Redesigning a minibinder against a DUF1643 domain-containing protein

The surface this binder covered consisted of two helices and their neighbouring loops, with a hydrophobic patch flanked by acidic side chains on one side and arginines on the other. It belonged to a DUF1643 domain-containing protein from Burkholderiaceae. All structures and binding outcomes here were predicted by computer, and none was measured.

Target: MKRLIETTLDGEAGCVLSDCEQYRYRLWREWDRSRPALGFIMLNPSTADHQVNDPTITRCLQRALAGGKFGGLQVVNLFPLRSTDPDGLLTHPAPLGERPDRNEGAIMDALDRCSMAICAWGAHKAAPARAAEVMRIVRMCGRANLLYHLGLNKDGSPKHPLYIAASTHPAPFTGQHL

Starting binder, 77 residues: MRYRPLTEEELRAARVLNDVRENGDLSSDEAVSVLEQVLRYFKREKPGLYKHIVRAGKALPDPETRRRFMEVLRRVE

Computed backbone of the complex, before any changes:
């Protein structure tokens, strides 16, 4: 795994990639280490890394900065496989990578930095079975009370943050149907 | 889809850890023995998760359950 970091005057930007760079296990932005981070648990990564945001990461960052409550952003995913098309999760031979526990550990490492984490993986058909596994892991590690959402789809899955109004307040995510 | 879900052993382990957290059930020798097996499994097979399970055990709200958890943890190290 590669830990890639860019240090700035006011903070740090980083990510953890596989050596082949097909997988992103964690992405962060920090601007005030004295305050906890806002987390996001999404479906899978796209193109962002330690230097470059994509539109989703930009929206997550805007929400984390708003209101002055958080000192950072932590982004993790149900699947570590980088793909701009989530249907790639259904056809790829190893959407969790060689070592699925690397993604599980990265989720929990990120949550240790957070006071709140927004579940936002959407309704894609790859999500339900994996979301259930991730929720079991978060519960057994004692962090389920950190989990929130920005709205639920009809199937109970938490909505993706892109195009959700910045004024939308997070609500606790119980995952009771998972 | 080609990914490896949690094993039956891992699902059972998650239930044991949740029961300890929710119900504080470490009063029997059997419950203590099962917890020890669970902790040894994660220490060996999933060390990245093991550290988070240990942290969660150290933060258990019930003092007696936490004390017994810590006794088991010392045997596992």
């Amino acid at each position: 795994m590669k830990r890639l970091i860019e240090t700035t005057l006011d903070g740090e930007a980083g990510c953890v990639l596989s050596d082949c760079e097909q997988y992103r296990y964690r992405l962060w932005r920090e601007w005030d280490r004295s305050r906890p981070a806002l987390g996001f648990i999404m479906l899978n990564p796209s193109t962002a890394d330690h230097q470059v945001n994509d539109p989703t990461i930009t929206r997550c960052l805007q929400r984390a900065l708003a209101g002055g409550k958080f000192g950072g952003l932590q982004v993790v995913n149900l699947f570590p496989l980088r793909s701009t098309d989530p249907d790639g999760l259904l056809t790829h031979p190893a959407p969790l990578g060689e070592r699925p526990d690397r993604n599980e550990g990265a989720i929990m490492d990120a949550l240790d930095r957070c006071s709140m984490a927004i579940c936002a993986w959407g309704a894609h058909k790859a999500a339900p079975a994996r979301a259930a596994e991730v929720m079991r892991i978060v519960r057994m590690c004692g962090r389920a009370n950190l989990l929130y959402h920005l709205g639920l789809n009809k199937d109970g899955s938490p909505k993706h943050p892109l195009y959700i109004a910045a004024s939308t307040h997070p609500a606790p995510f119980t995952g009771q149907h998972l | 889809m080609r990914y490896r879900p949690l094993t039956e052993e891992e699902l059972r382990a998650a239930r044991v850890l949740n029961d300890v957290r929710e119900n504080g059930d470490l009063s029997s020798d059997e419950a203590v023995s099962v917890l020890e097996q669970v902790l040894r499994y994660f220490k060996r097979e999933k060390p990245g998760l093991y550290k988070h399970i240990v942290r969660a055990g150290k933060a258990l709200p019930d003092p007696e359950t936490r004390r017994r958890f810590m006794e088991v943890l010392r045997r596992v190290e």

A script chose the replacements, and each mutant was built on and compared with the working design, meaning the best one so far. Replaced residues always belong to the binder.

1. L17Y+R21L+L49W. L17 in helix 1 rested on target M140, R21 grazed target R139 and G142, and L49 in helix 3 lay against target E104 and I137. The predicted effect was much weaker binding. No reliable pose emerged, so there were no new contacts to read. The larger rings may have crowded the interface, but no single replacement could be blamed.

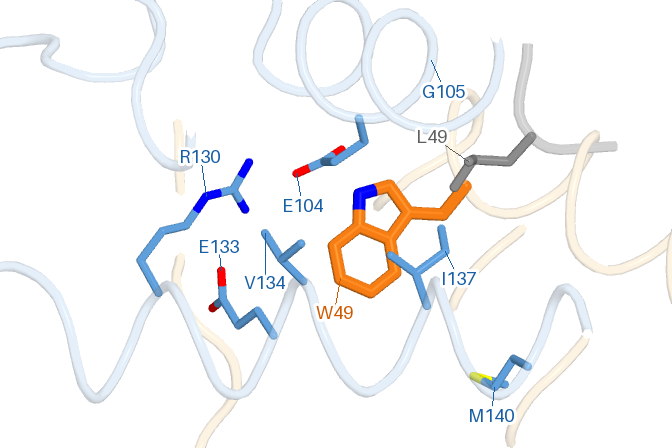
L49W near target E104, I137 and M140, with the old side chain gray, the new one orange and target residues blue. These views use one predicted model apiece and draw its polar contacts as dashes; the text counts only contacts that most of the models share.

2. G48S. This helix 3 glycine had no consistent contact with the target. All told, the mutant was predicted to bind about as well as the working design. The serine touched target D101 and hydrogen-bonded to it, perhaps gaining little because that bond only replaced bonds to water. It was not kept.

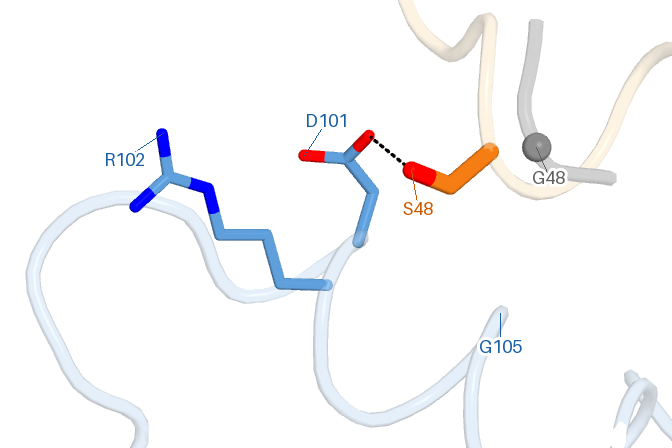
G48S beside target D101, R102 and G105.

3. F42Y+G48S+K51R. F42 in helix 2 sat on target M140, G48 had no regular partner, and K51 in helix 3 formed a salt bridge with target D109. This mutant was expected to associate less readily. Y42 and R51 preserved those contacts and S48 bonded to target D101, while binder R55 stopped touching target R143. Since G48S alone was neutral, suspicion fell on the other two, possibly on placing a hydroxyl near the hydrophobic patch.

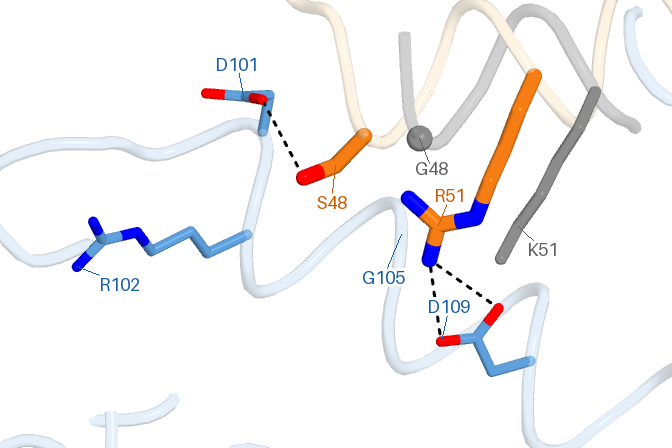
G48S and K51R with target D101, G105 and D109.

4. K46F. K46, in the loop before helix 3, leaned on target D101 and formed a salt bridge with target E104. Following the replacement, the modelled complex was less stable. Phenylalanine still reached D101 but could not pair with E104. That loss probably outweighed new contacts elsewhere, including binder R4 against target P100.

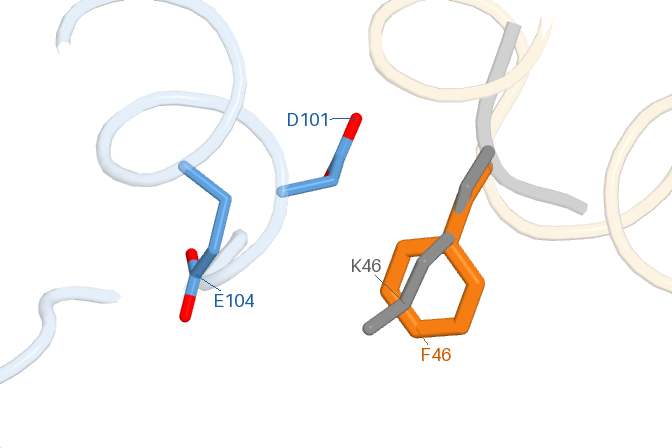
K46F next to target D101 and E104.

5. L6A+L11K+L49A. L6, in the opening loop, contacted target E133, R136 and I137. L11 in helix 1 also met R136, and L49 covered target E104 and I137. The computed effect was weaker binding. A6 retained only R136, K11 found no lasting partner, and A49 scarcely reached the surface. Lost hydrophobic packing was a plausible cause, as was a positive charge near R136.

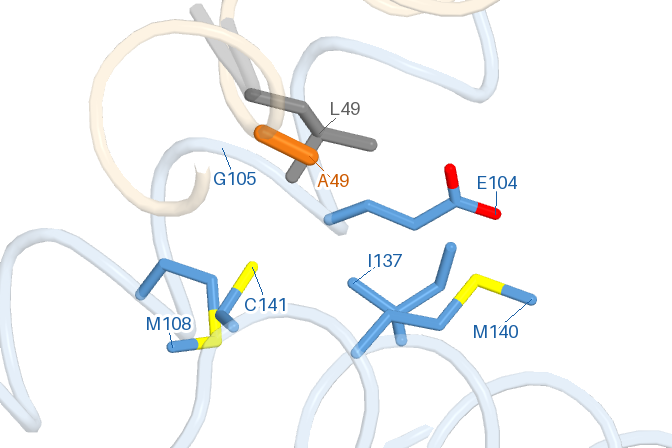
L49A among target E104, M108, I137 and C141.

6. R2Y+L17V+K46R. R2, in the opening loop, touched target P93, L17 met target M140, and K46 engaged target D101 and E104. Overall, the mutant was predicted to bind more weakly. Y2 made a backbone hydrogen bond with P93 and touched target A94, while V17 and R46 kept the old partners. Binder L6, however, came off target E133 and R136, so a shifted loop may have contributed.

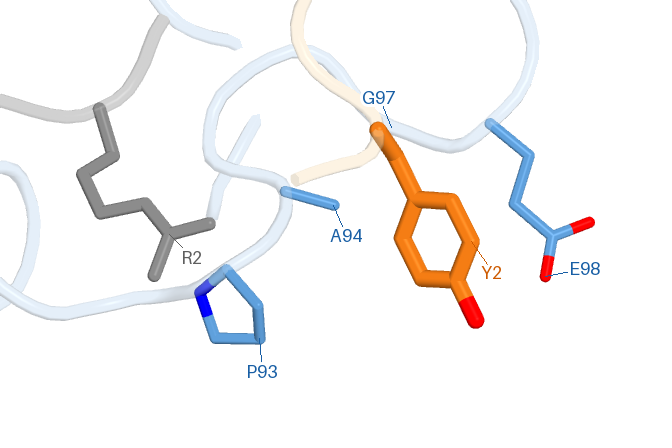
R2Y near target P93 and A94, with the old binder laid onto the new pose.

7. M1L+A14I+N18G+I53E. The terminal M1 lay on target F79 and A126, and A14 in helix 1 on target M140. N18 in helix 1 and I53 in helix 3 only brushed M140 and its neighbours. The mutant was expected to associate far less readily, and it could not be placed on the target with confidence. A charge beside the hydrophobic patch or a helix-loosening glycine could each have been responsible.

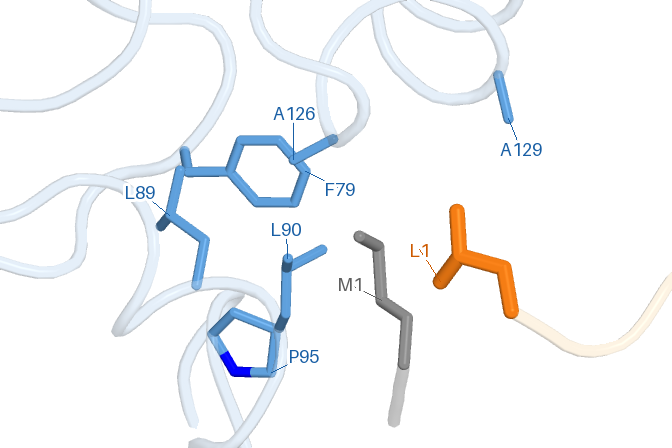
M1L near target F79, P95 and A126, with the mutant laid onto the earlier design's pose.

8. L17P+F42Y+K46L+P61R. L17 and F42 both contacted target M140, K46 paired with target E104, and the loop residue P61 had no regular target partner. After these replacements, the computed complex was much less stable and had no dependable pose. Proline inside helix 1 was an obvious suspect because it interrupts backbone hydrogen bonding, although it was not tested alone.

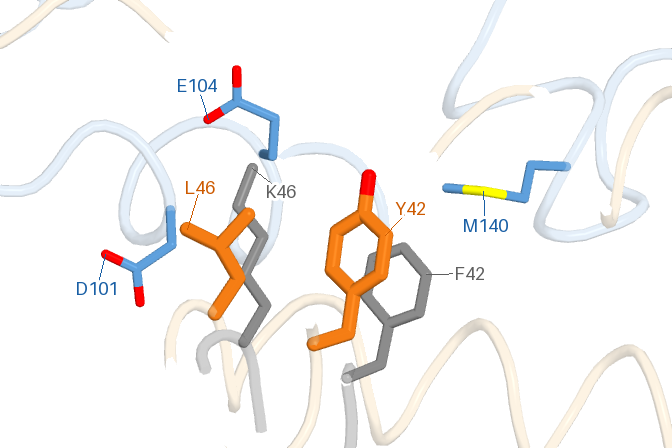
K46L and F42Y with target D101, E104 and M140.

9. V20I. This helix 1 valine made no persistent target contact. The predicted effect was stronger binding, and the mutant became the working design. Isoleucine did not engage the target either, and binder H52 lost a hydrogen bond to target D112, so the contacts did not explain the gain. Better packing within the binder was one possibility.

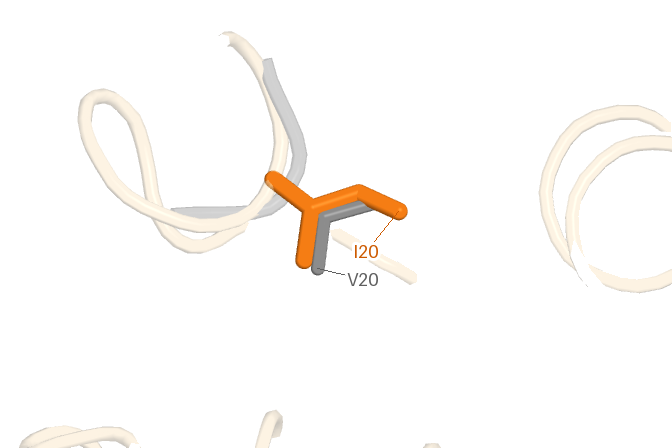
V20I, with no target residue close enough to be drawn.

10. K46F, now alongside I20. K46 still touched target D101 and paired with target E104. On balance, this mutant was predicted to bind far more weakly. F46 kept only the D101 contact, and binder L6, A14 and H52 lost contacts with target R136, M140 and D109, respectively. Removing the salt bridge apparently disturbed the wider interface.

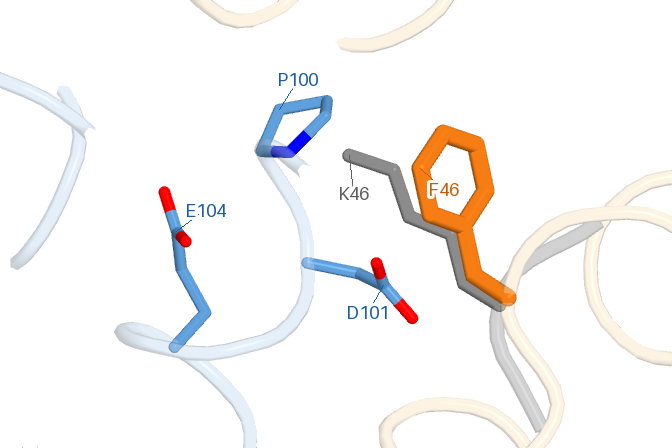
K46F beside target P100, D101 and E104.

11. L6Y+L11S+I53L+R55Y. L6 touched target E133 and R136, L11 shared R136, I53 now rested on target M140, and R55 in helix 3 formed a salt bridge with target D112. The mutant was expected to associate less readily. Y6 hydrogen-bonded to target E104 and E133 and L53 stayed on M140, but S11 and Y55 hardly reached their partners. The new bonds may not have repaid the lost salt bridge and leucine packing.

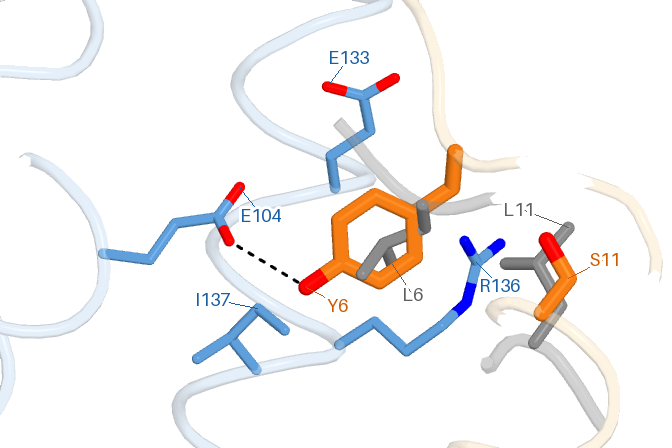
L6Y and L11S with target E104, E133, R136 and I137.

12. N18V+D19S+R21M+G48S. Along helix 1, N18 touched target R139 and R21 touched target G142, while neither D19 nor G48 had a regular target partner. Following these replacements, the modelled complex was more stable, and all four were carried forward. V18 and M21 kept the old contacts and both reached target M140, S19 stayed uninvolved, and S48 skimmed target G105. Binder E22 gained a salt bridge with R139. More hydrophobic cover for M140 and less positive charge near the target's arginines plausibly helped, though the credit belonged to the set.

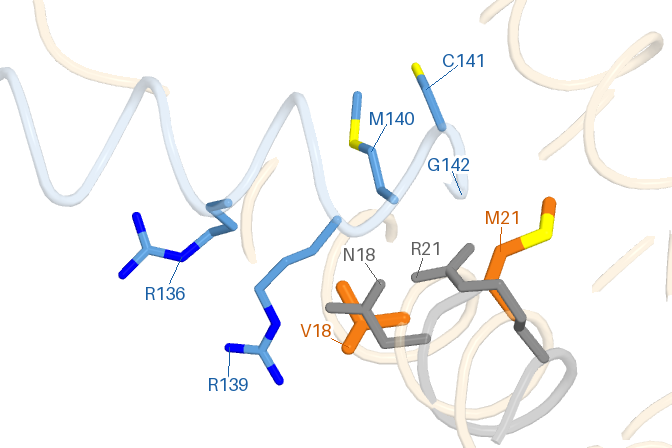
R21M and N18V by target R139, M140 and G142.

13. V18N+N23Q+G24S+K46A. V18 lay on target R139 and M140, and K46 engaged target D101 and E104. N23 and G24, where helix 1 gave way to a loop, had no lasting target contacts. The computed effect was much weaker binding. N18 kept both partners and added a hydrogen bond to the M140 backbone, and Q23 and S24 stayed uninvolved. However, A46 could not pair with E104 and binder E22 lost R139, and those missing salt bridges probably contributed.

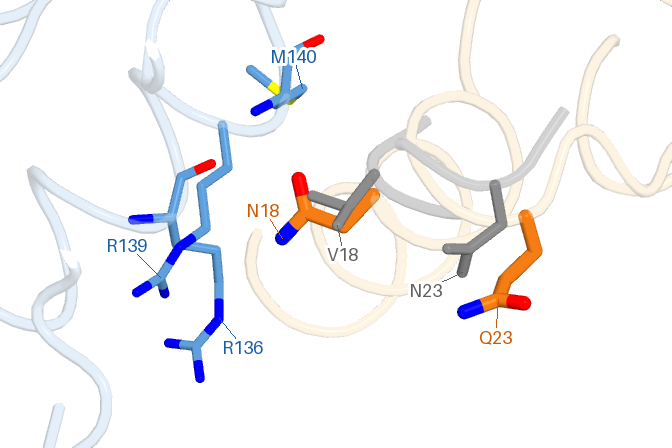
V18N and N23Q with target R136, R139 and M140.

14. E45R. This helix 2 glutamate had no consistent target contact. All told, the mutant was predicted to bind about the same, and the working design stayed. Arginine found no target partner either, which suggested that charge mattered little here.

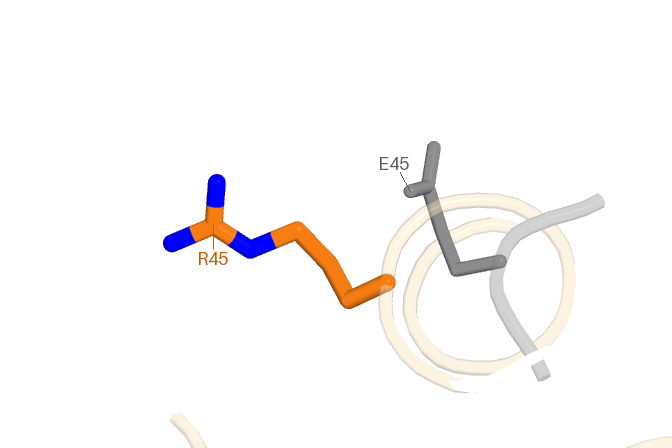
E45R, with no target residue near enough to show.

15. L11M+E30A+K46F. L11 contacted target R136, E30 in helix 2 had no regular target partner, and K46 still engaged target D101 and E104. This mutant was expected to associate more readily, and it became the working design. M11 only grazed R136 and A30 stayed uninvolved, but F46 settled against target P100 and D101, while binder S48 and L49 gained hydrogen bonds to D101. K46F alone had twice been unfavourable when position 48 was glycine, so S48 may have allowed a different fit. L11M, E30A or the changes inherited in helix 1 could also have made the difference.

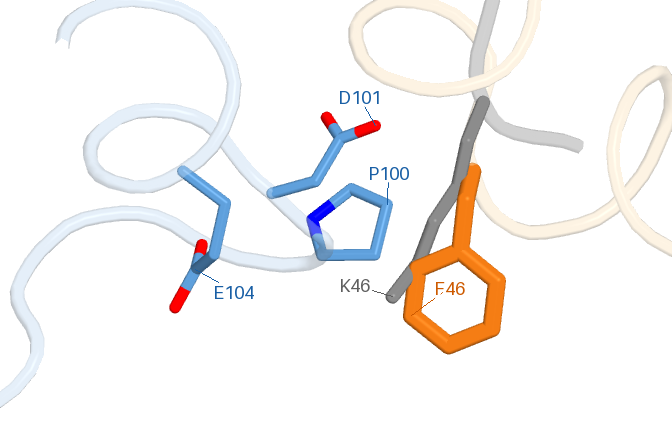
K46F with target P100, D101 and E104.

That last mutant was the best overall. It carried L11M+N18V+D19S+V20I+R21M+E30A+K46F+G48S and was predicted to bind far better than the start, with a confidently modelled interface.

Final binder: MRYRPLTEEEMRAARVLVSIMENGDLSSDAAVSVLEQVLRYFKREFPSLYKHIVRAGKALPDPETRRRFMEVLRRVE

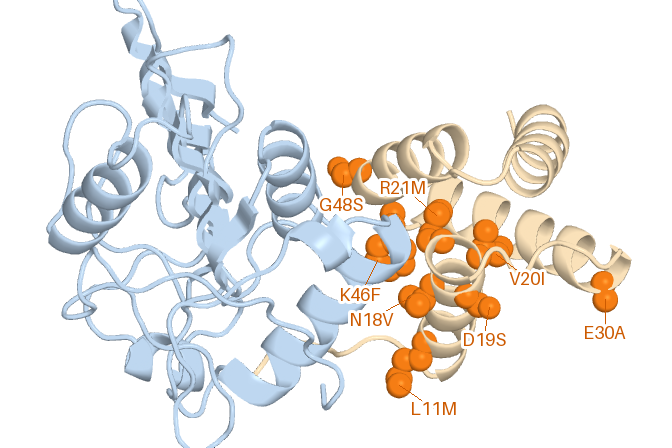
The whole final complex, with the target pale blue, the binder pale orange and side chains that differ from the start as orange spheres.

The predictions favoured hydrophobic cover for the target's central patch: binder L17, V18 and F42 around target M140, M21 beside target G142, L49 on target I137, and the small A56 on target C141. Away from the contacts, isoleucine was preferred to valine at binder position 20, the only gain traced to a single replacement.

Around the patch, the favoured design matched charges, with binder E22 on target R139, and binder K51 and R55 on target D109 and D112. Binder H52 hydrogen-bonded to both aspartates and binder Y3 lay on target F79 and L96, though neither was varied. Binder position 46 depended on context: lysine paired with target E104 was the safer choice, and phenylalanine was favoured only in a design where S48 and the L49 backbone bonded to target D101.

The predictions went against mutants that shrank binder L6 and L49, put bulky rings at 17 and 49, placed proline or glycine within helix 1, introduced a charge at 53, or gave up the R55 salt bridge. All of those came in combinations, so each is a caution rather than an isolated effect.